# Designing a nanobody against the copper chaperone CopZ

The target, CopZ from Bacillota: MTKKLNVAGMSCSHCEKAVKSALNELEGVLFTEVYLNEKTVIVEYDEDTVTEKVLAEVIYDAGYEVV

The starting nanobody, a 126-residue VHH: EVQLQASGGGLVQAGGSLRLSCAASGRTDSNYAMAWFRQAPGKEREFVTAINWSEGLASYTDSVKGRFTISRDNAKNTVYLEMNSLKPEDTAVYYCATVDKITGRTLYGTGAYDYWGQGTQVTVSS

Predicted starting complex, target first:
Amino acid sequence: MTKKLNVAGMSCSHCEKAVKSALNELEGVLFTEVYLNEKTVIVEYDEDTVTEKVLAEVIYDAGYEVV
Amino acid sequence: EVQLQASGGGLVQAGGSLRLSCAASGRTDSNYAMAWFRQAPGKEREFVTAINWSEGLASYTDSVKGRFTISRDNAKNTVYLEMNSLKPEDTAVYYCATVDKITGRTLYGTGAYDYWGQGTQVTVSS
């Protein structure tokens, strides 16, 4: 399952690595990518193992807002 | 049985560019993801990039992001890797790989992929 999330507050490469690391540690997340210029996060995940709500919560807990 | 043919490698000076191709043949009625891995002398095969087939969305290892671009051509069952701003540390045999169905395994790992190409050598001189 692929989800494109619009994420506010990401302004640097440290932000990008933090978001990728947090998402990639979740069980069920298969790969992630962050596009700072477009303020988007791409997540490939197993919807039987992890939900869109959990993806958003992890981003929020890392200090950013899914819009 | 899917067969992968990787091509486009060669010798290039640092700062140069190369375009790799990986064409799939055989049974091609499903394809979930394709990826490039590389193996430098004395090192383990490492993830470079992957693309999901249905949407063309990609992930890259940090060291190549912004320099390398993966793309797909559905009609030709082919993926490409455009490599720009090449560095001597990019020197490796580049392998393409594919998997037909989601398995729950991380696409960063070699274990996610069922079919592998023979590899193509990329050498970047300083």
């Amino acid at each position: 399952m692929t989800k494109k999330l619009n994420v506010a507050g990401m302004s640097c490469s440290h932000c990008e690595k933090a978001v990728k690391s947090a998402l990639n540690e979740l069980e069920g997340v298969l790969f992630t990518e962050v596009y700072l210029n477009e303020k988007t996060v791409i997540v490939e995940y197993d919807e039987d193992t992890v939900t869109e709500k959990v993806l958003a919560e992890v981003i929020y807990d890392a200090g950013y807002e899914v819009v | 049985e899917v067969q992968l043919q990787a091509s486009g490698g060669g010798l290039v000076q640092a700062g140069g560019s190369l375009r790799l191709s990986c064409a799939a043949s055989g049974r091609t009625d499903s394809n979930y993801a394709m990826a490039w891995f590389r193996q430098a002398p004395g090192k383990e095969r490492e993830f470079v990039t992957a693309i999901n087939w249905s949407e063309g969305l990609a992930s890259y290892t940090d060291s190549v992001k912004g320099r390398f671009t993966i793309s797909r051509d559905n009609a030709k069952n082919t993926v490409y890797l455009e490599m720009n701003s090449l560095k001597p540390e990019d020197t490796a045999v580049y392998y393409c790989a594919t998997v037909d169905k989601i398995t729950g395994r991380t696409l960063y790992g070699t274990g996610a992929y069922d079919y592998w190409g023979q590899g193509t050598q990329v050498t970047v001189s300083s």

The site centers on a strand of CopZ carrying Leu30, Phe31, Thr32 and Glu33. Neighboring strands supply Thr2, Ile42 and Glu44, and a helix supplies Glu16, Lys17, Lys20 and Asn24. The nanobody meets this surface with all three CDRs and with framework residues Tyr60, Asp62 and Lys65. Numbering runs sequentially along each chain, without an antibody scheme, and residues belong to the nanobody unless assigned to the target.

Every structure and every statement about binding here comes from computation, not from experiment. Each design is compared with the parent sequence, the best one so far.

## CDR2 and CDR3 around the central strand

The first design combines N52L and L57E in CDR2. Asn52 hydrogen-bonds to target Thr2 and Glu44, while Leu57 rests against target Thr2 and Ile42. The pair is predicted to weaken binding, and no reliable pose emerges. Lost hydrogen bonds or a new charge near the acidic side of the site could be responsible, but the two are not separated.

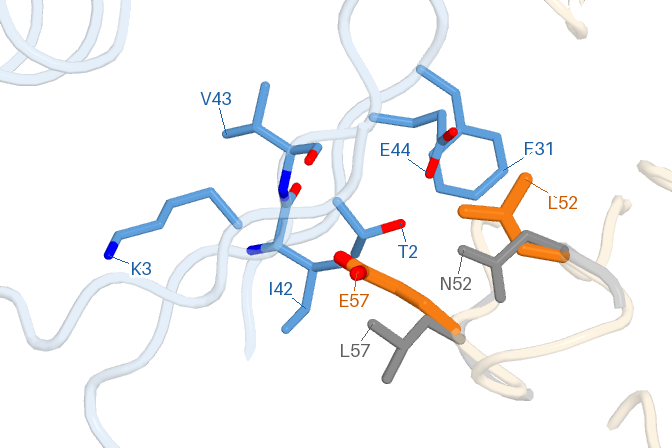
N52L and L57E laid onto the parent's pose near target Thr2, Phe31, Ile42 and Glu44, with old side chains gray, new ones orange and target residues blue. The close-ups each come from a single predicted structure, whose polar contacts are dashed; the text goes by what most predictions agree on, which may be fewer bonds.

Next come A58S, I102P and T106N. The backbone of Ala58 bonds to target Tyr35; in CDR3, Ile102 touches target Leu30 and Thr106 bonds to that residue's backbone. Weaker binding is predicted, with an uncertain pose. Disturbing two contacts with target Leu30 at once may be the cost.

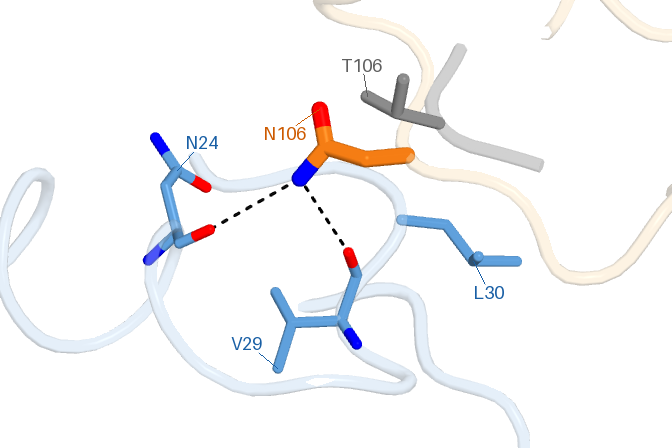
T106N beside target Asn24, Val29 and Leu30.

Another design joins N52L with I102M and T103P. Asn52 and Ile102 make the contacts just described, and Thr103 has no steady partner. These mutations are predicted to strengthen binding, and all three enter the parent sequence. Leu52 lies against target Phe31 and Glu44, Met102 spans target Leu30 and Asp46, and Pro103 grazes target Leu30. Elsewhere, Asp62 gains contact with target Lys17 but nears the like-charged target Glu16, and Glu55 eases away from target Thr2. Better nonpolar coverage and a stiffer CDR3 are plausible contributors.

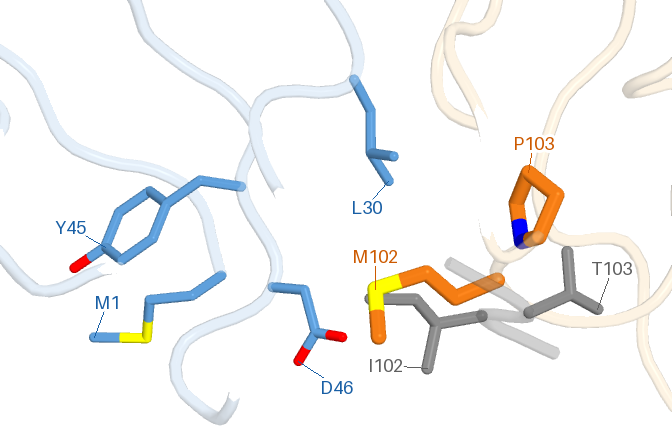
I102M and T103P near target Leu30, Tyr45 and Asp46.

## The residues surrounding target Leu30 and Phe31

Y32R, T106I and L107I change CDR1 and CDR3 together. Tyr32 contacts target Leu30 and hydrogen-bonds to target Glu44. Thr106 and Leu107 both bond to the backbone of target Leu30, and the Leu107 side chain covers target Leu30 and Phe31. Predicted binding weakens greatly, and the complex cannot be modelled with confidence. Arginine could pair with a glutamate, but it may replace the ring's packing poorly.

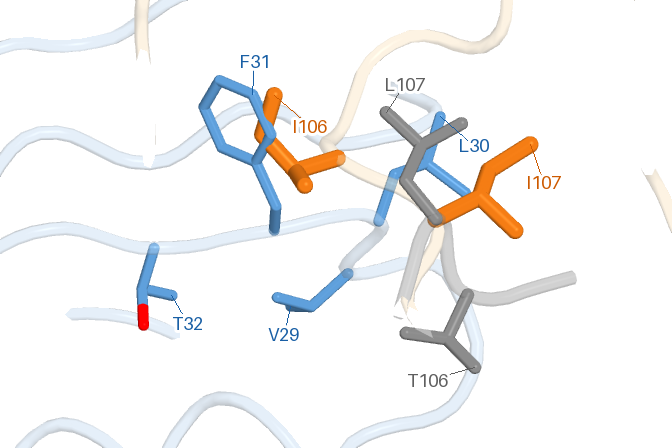
L107I and T106I laid onto the parent's pose beside target Val29, Leu30, Phe31 and Thr32.

The following design carries Y32W, L57P and Y108F. Tyr32 sits at target Leu30 and Glu44, and Leu57 at target Thr2. Tyr108 touches target Asn24 and Phe31 and bonds to the backbone of target Thr32. This combination is predicted to weaken binding sharply. With no dependable pose the cause is open, though tryptophan is larger than Tyr32 and lacks its hydroxyl.

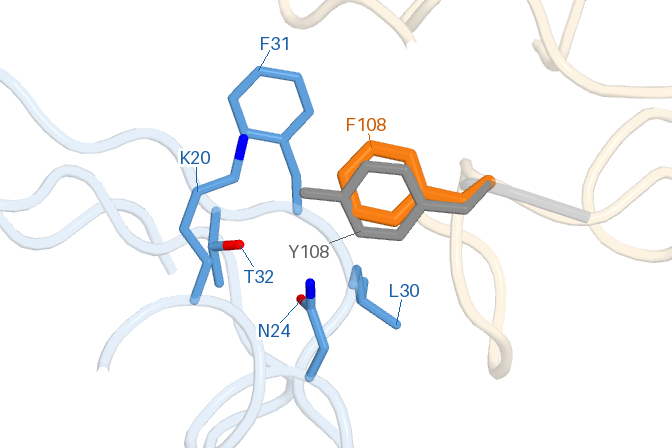
Y108F near target Lys20, Asn24, Phe31 and Thr32.

D100L and Y108L both lie in CDR3. Asp100 has no steady target contact, whereas Tyr108 reaches target Asn24, Phe31 and Thr32. The pair is predicted to strengthen binding and is carried forward. Leu108 keeps only the contact with target Phe31, Leu100 still has no steady partner, and Lys65 gains packing against target Glu16. The tyrosine's hydrogen bond is evidently dispensable here. Leucine may fit the phenyl ring better, or position 100 may help by shaping the loop.

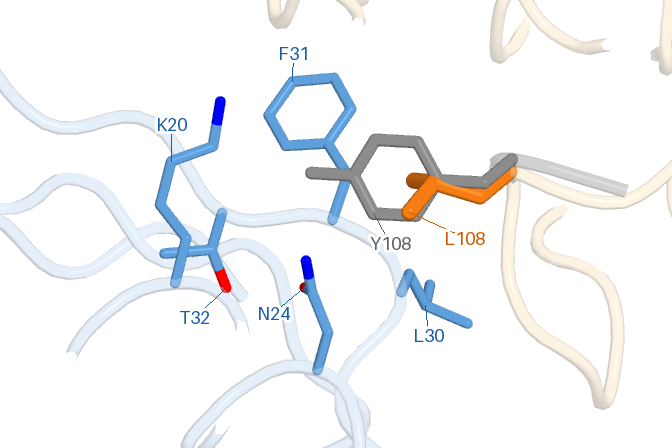
Y108L near target Asn24, Leu30, Phe31 and Thr32.

S59T and L107I each introduce a branch at the beta carbon. Ser59 touches target Phe31 and bonds to target Glu33 and the backbone of target Thr32; Leu107 holds target Leu30 and Phe31. The prediction is for much weaker binding, without a settled pose. Branching so close to the main chain could crowd either position.

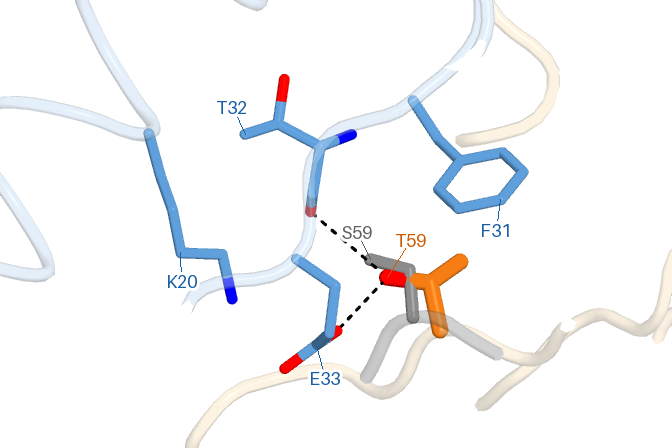
S59T beside target Lys20, Phe31, Thr32 and Glu33.

## CDR2 and its neighbors along the sheet

S59T now appears with L57P. Ser59 has the same partners, while Leu57 in this parent only brushes target Thr2, Phe31 and Ile42. Predicted binding is essentially unchanged, so the parent stays. Pro57 sits more firmly on those three residues and Thr59 keeps the serine's hydrogen bonds, but Ala50 loses contact with target Phe31. Since threonine is tolerated here, L107I becomes the likelier problem in the preceding design.

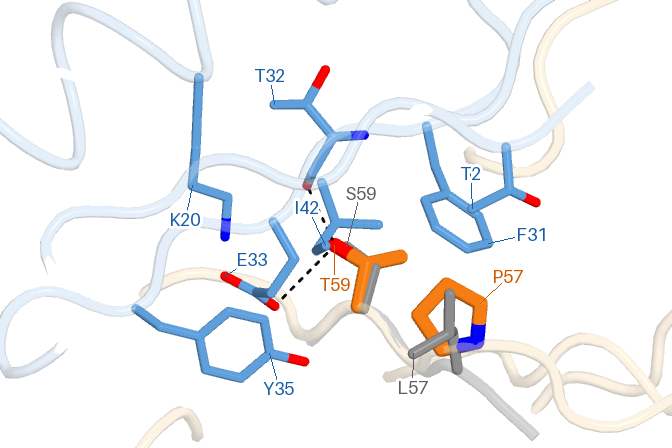
S59T and L57P near target Thr2, Phe31, Thr32, Glu33 and Ile42.

L57Y and A58M enlarge two lightly engaged residues: Leu57 skims target Thr2, Phe31 and Ile42, and Ala58 skims target Phe31, Glu33 and Tyr35. Together they are predicted to weaken binding. Tyr57 makes fuller contact with the leucine's partners, and the Met58 backbone bonds to target Tyr35. These contacts do not explain the decline.

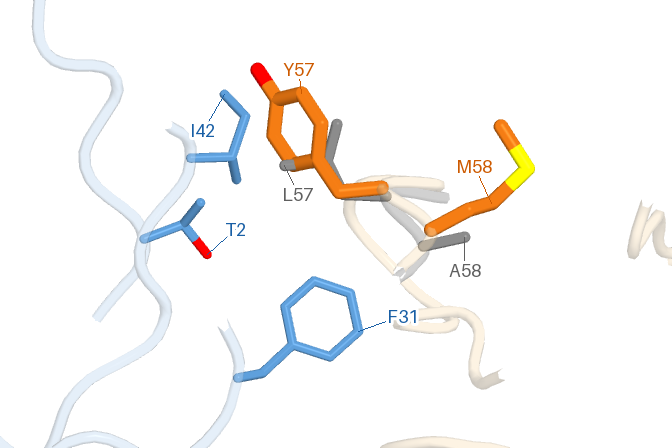
L57Y and A58M near target Thr2, Phe31 and Ile42.

Y32R is then paired with L57M, replacing the ring at target Leu30 and Glu44 and the leucine loosely set against target Thr2, Phe31 and Ile42. A large weakening of binding is predicted, and the pose is unresolved. Methionine is a mild substitute at a loose contact, so suspicion falls mainly on losing Tyr32.

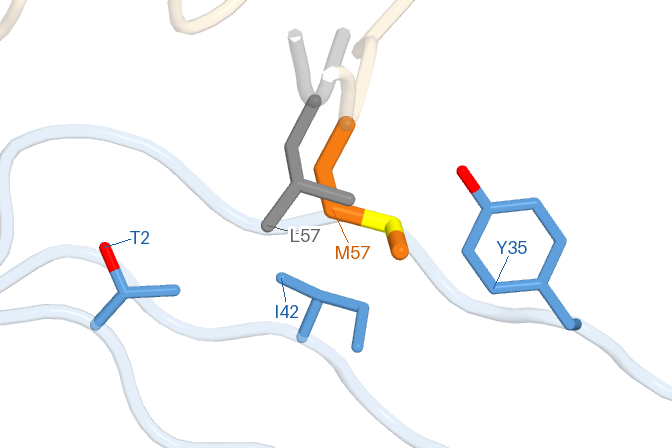
L57M near target Thr2, Tyr35 and Ile42.

S59V and T106V remove two hydroxyl groups. Ser59 bonds to target Thr32 and Glu33, and Thr106 to the backbone of target Leu30. The design is predicted to weaken binding severely and yields no trustworthy pose. Valine resembles threonine in shape but has no side-chain hydrogen-bonding group, so it may strand polar atoms on the target.

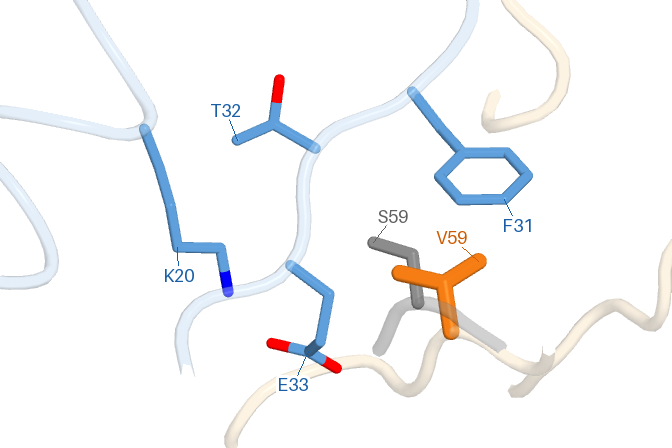
S59V beside target Lys20, Phe31, Thr32 and Glu33.

L57I and L107T alter the light CDR2 contact with target Thr2, Phe31 and Ile42 and the close CDR3 contact with target Leu30 and Phe31. Binding is expected to be far weaker, and the nanobody's placement is uncertain. Threonine is shorter and more polar than leucine and probably covers this greasy patch less well.

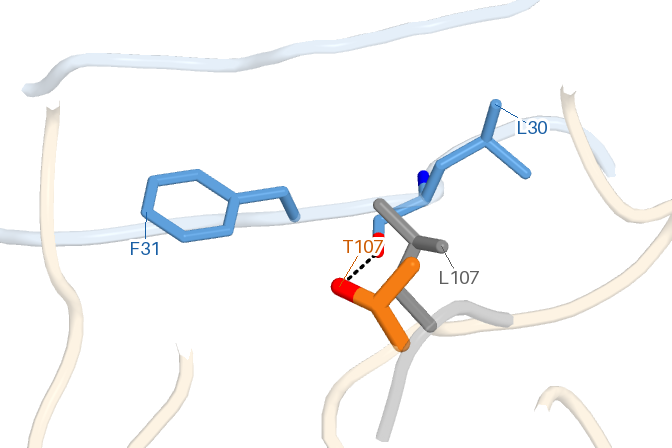
L107T beside target Leu30 and Phe31.

L57I also accompanies A58I, where both old residues lie loosely over the target strands near Phe31. This pair is predicted to weaken binding. Ile57 settles against target Thr2, Phe31 and Ile42, while Ile58 stays as loosely engaged as alanine. The contacts offer no clear cause. A pose does survive with Ile57, however, which points toward L107T in the preceding design.

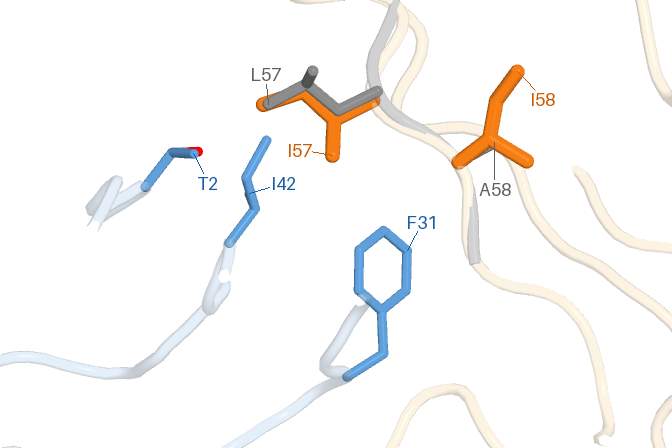
L57I and A58I near target Thr2, Phe31 and Ile42.

## The CDR3 loop on the strand edge

P103T and L108Y restore two starting residues. Pro103 has only a glancing contact with target Leu30, and Leu108 rests on target Phe31. The reversal is predicted to weaken binding substantially. Tyr108 hydrogen-bonds to target Asn24 and the backbone of target Thr32, and Thr103 has no steady partner. Meanwhile Asp62 loses its salt bridge to target Lys20, Met102 leaves target Asp46, and Thr106 loses its bond to target Leu30. Local gains seem to come at the expense of the overall fit.

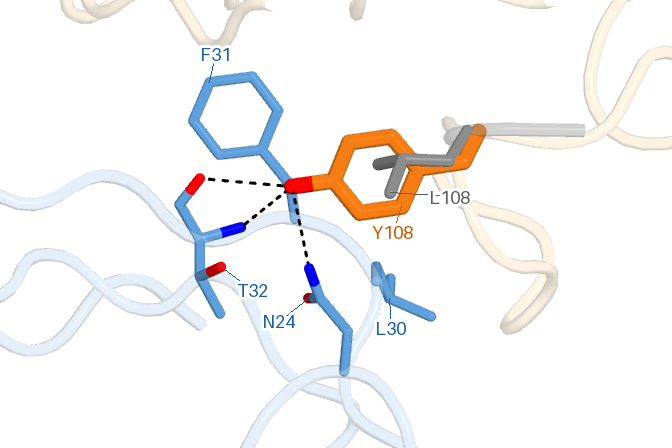
L108Y near target Asn24, Leu30, Phe31 and Thr32.

A50L and L107W add bulk at two residues that touch target Phe31, with Leu107 also holding target Leu30. Predicted binding weakens drastically, and no convincing pose is found. There may be too little room around the target's ring for one or both larger side chains.

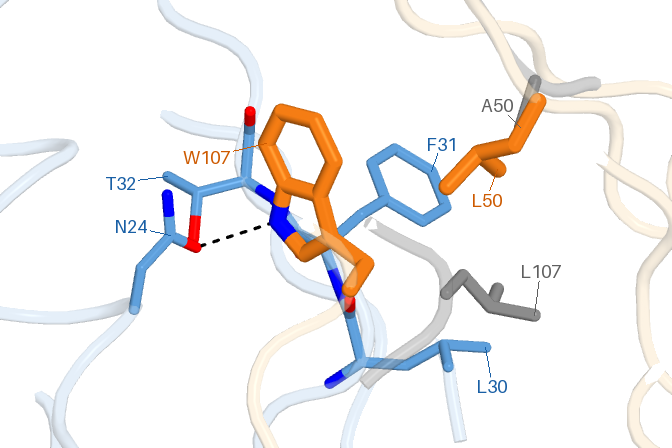
L107W and A50L around target Leu30 and Phe31.

L57W, T106E and L107Y replace the loose CDR2 leucine near target Ile42 and both residues bonded to the backbone of target Leu30. Here the prediction is for far weaker binding, with the pose in doubt. Glutamate cannot donate a hydrogen bond as threonine does, and either new ring could crowd the interface.

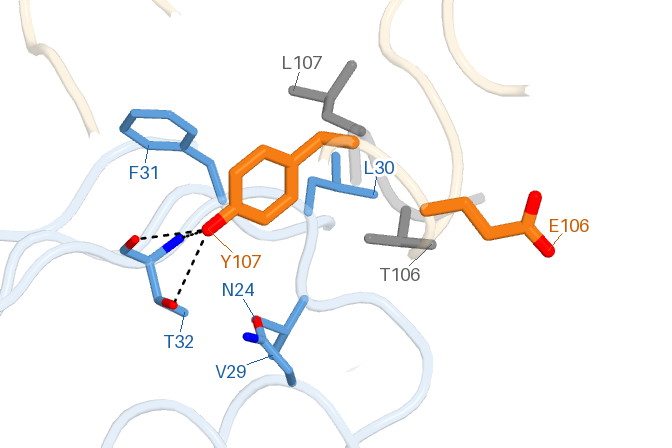
L107Y and T106E near target Asn24, Val29, Leu30 and Phe31.

T106Y and L107F put aromatic rings on those same two partners of target Leu30. They are predicted to weaken binding markedly, and the model gives no firm pose. Backbone hydrogen bonds need a close approach, which large rings may prevent.

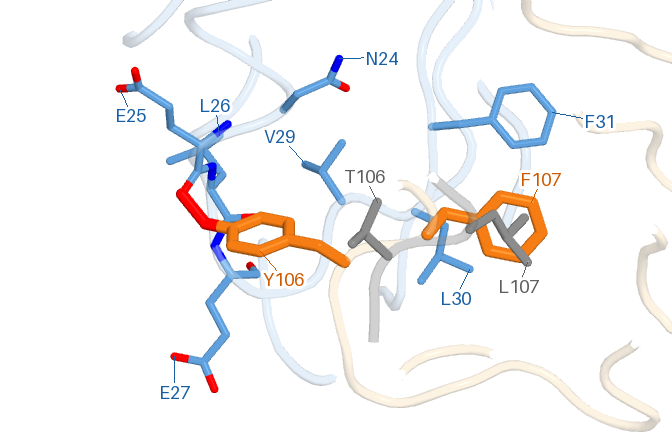
L107F and T106Y near target Asn24, Val29, Leu30 and Phe31.

## The tip of CDR2 and target Thr2

E55N and L57E shift a negative charge along CDR2. Glu55 scarcely reaches target Thr2, and Leu57 brushes target Thr2, Phe31 and Ile42. The pair is predicted to strengthen binding, and both mutations join the parent sequence. Asn55 hydrogen-bonds to target Thr2, and Glu57 lies against target Ile42. A short neutral amide may suit this spot near target Glu44 better than an acid. N52L and L57E, unfavorable together in the first design, now coexist, perhaps because Glu55 is gone or CDR3 has changed.

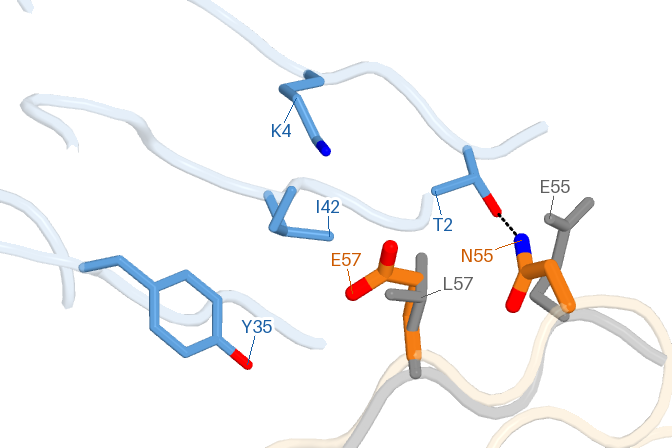
L57E and E55N near target Thr2, Lys4, Tyr35 and Ile42.

L52N and N55E restore starting residues alongside T106N. Leu52 contacts target Phe31 and Glu44, Asn55 bonds to target Thr2, and Thr106 bonds to the backbone of target Leu30. The three are predicted to weaken binding greatly, leaving no credible pose. The design gives up nonpolar contact, places Glu55 near Glu57 and changes the geometry of a hydrogen-bond donor; any of these could matter.

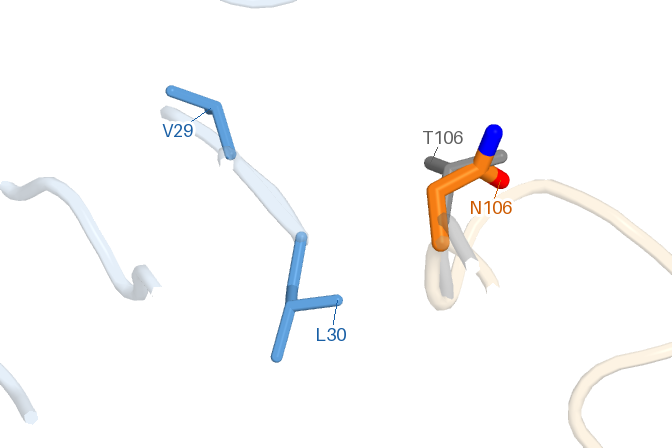
T106N laid onto the parent's pose beside target Val29 and Leu30.

## What CopZ asks of a binder

The best design carries N52L, E55N, L57E, D100L, I102M, T103P and Y108L. It has a confidently modelled interface and is predicted to bind far more strongly than the starting nanobody.

Its sequence: EVQLQASGGGLVQAGGSLRLSCAASGRTDSNYAMAWFRQAPGKEREFVTAILWSNGEASYTDSVKGRFTISRDNAKNTVYLEMNSLKPEDTAVYYCATVLKMPGRTLLGTGAYDYWGQGTQVTVSS

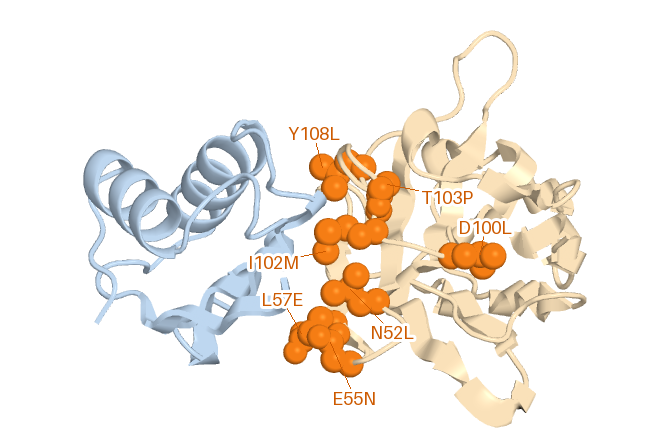
The whole final complex, with CopZ pale blue, the nanobody pale orange and side chains that differ from the start as orange spheres.

The predictions favor closely fitted, mostly aliphatic cover for target Leu30 and Phe31: small Ala50, leucines at 52, 107 and 108, and methionine at 102, with Pro103 and Leu100 in the supporting loop. Because mutations came in groups, their individual shares remain uncertain.

Around that patch, the predictions favor specific polar contacts. Thr106 and the Leu107 backbone hold the backbone of target Leu30, a small hydroxyl side chain at 59 meets target Thr32, Tyr32 bonds to target Glu44, and Asn55 bonds to target Thr2. In the framework, the Tyr60 backbone bonds to target Lys20 and Glu33, Asp62 pairs with target Lys20, and Lys65 pairs with target Glu16 and Glu33. Position 57 is more permissive, with glutamate favored alongside Asn55.

The predictions argue against replacing Tyr32, Thr106 or Leu107, since every design that does so fares worse and loses a reliable pose. They also discourage enlarging Ala58 and crowding target Phe31 with bulkier residues at 50, 107 or 108, even when a larger side chain offers extra contacts.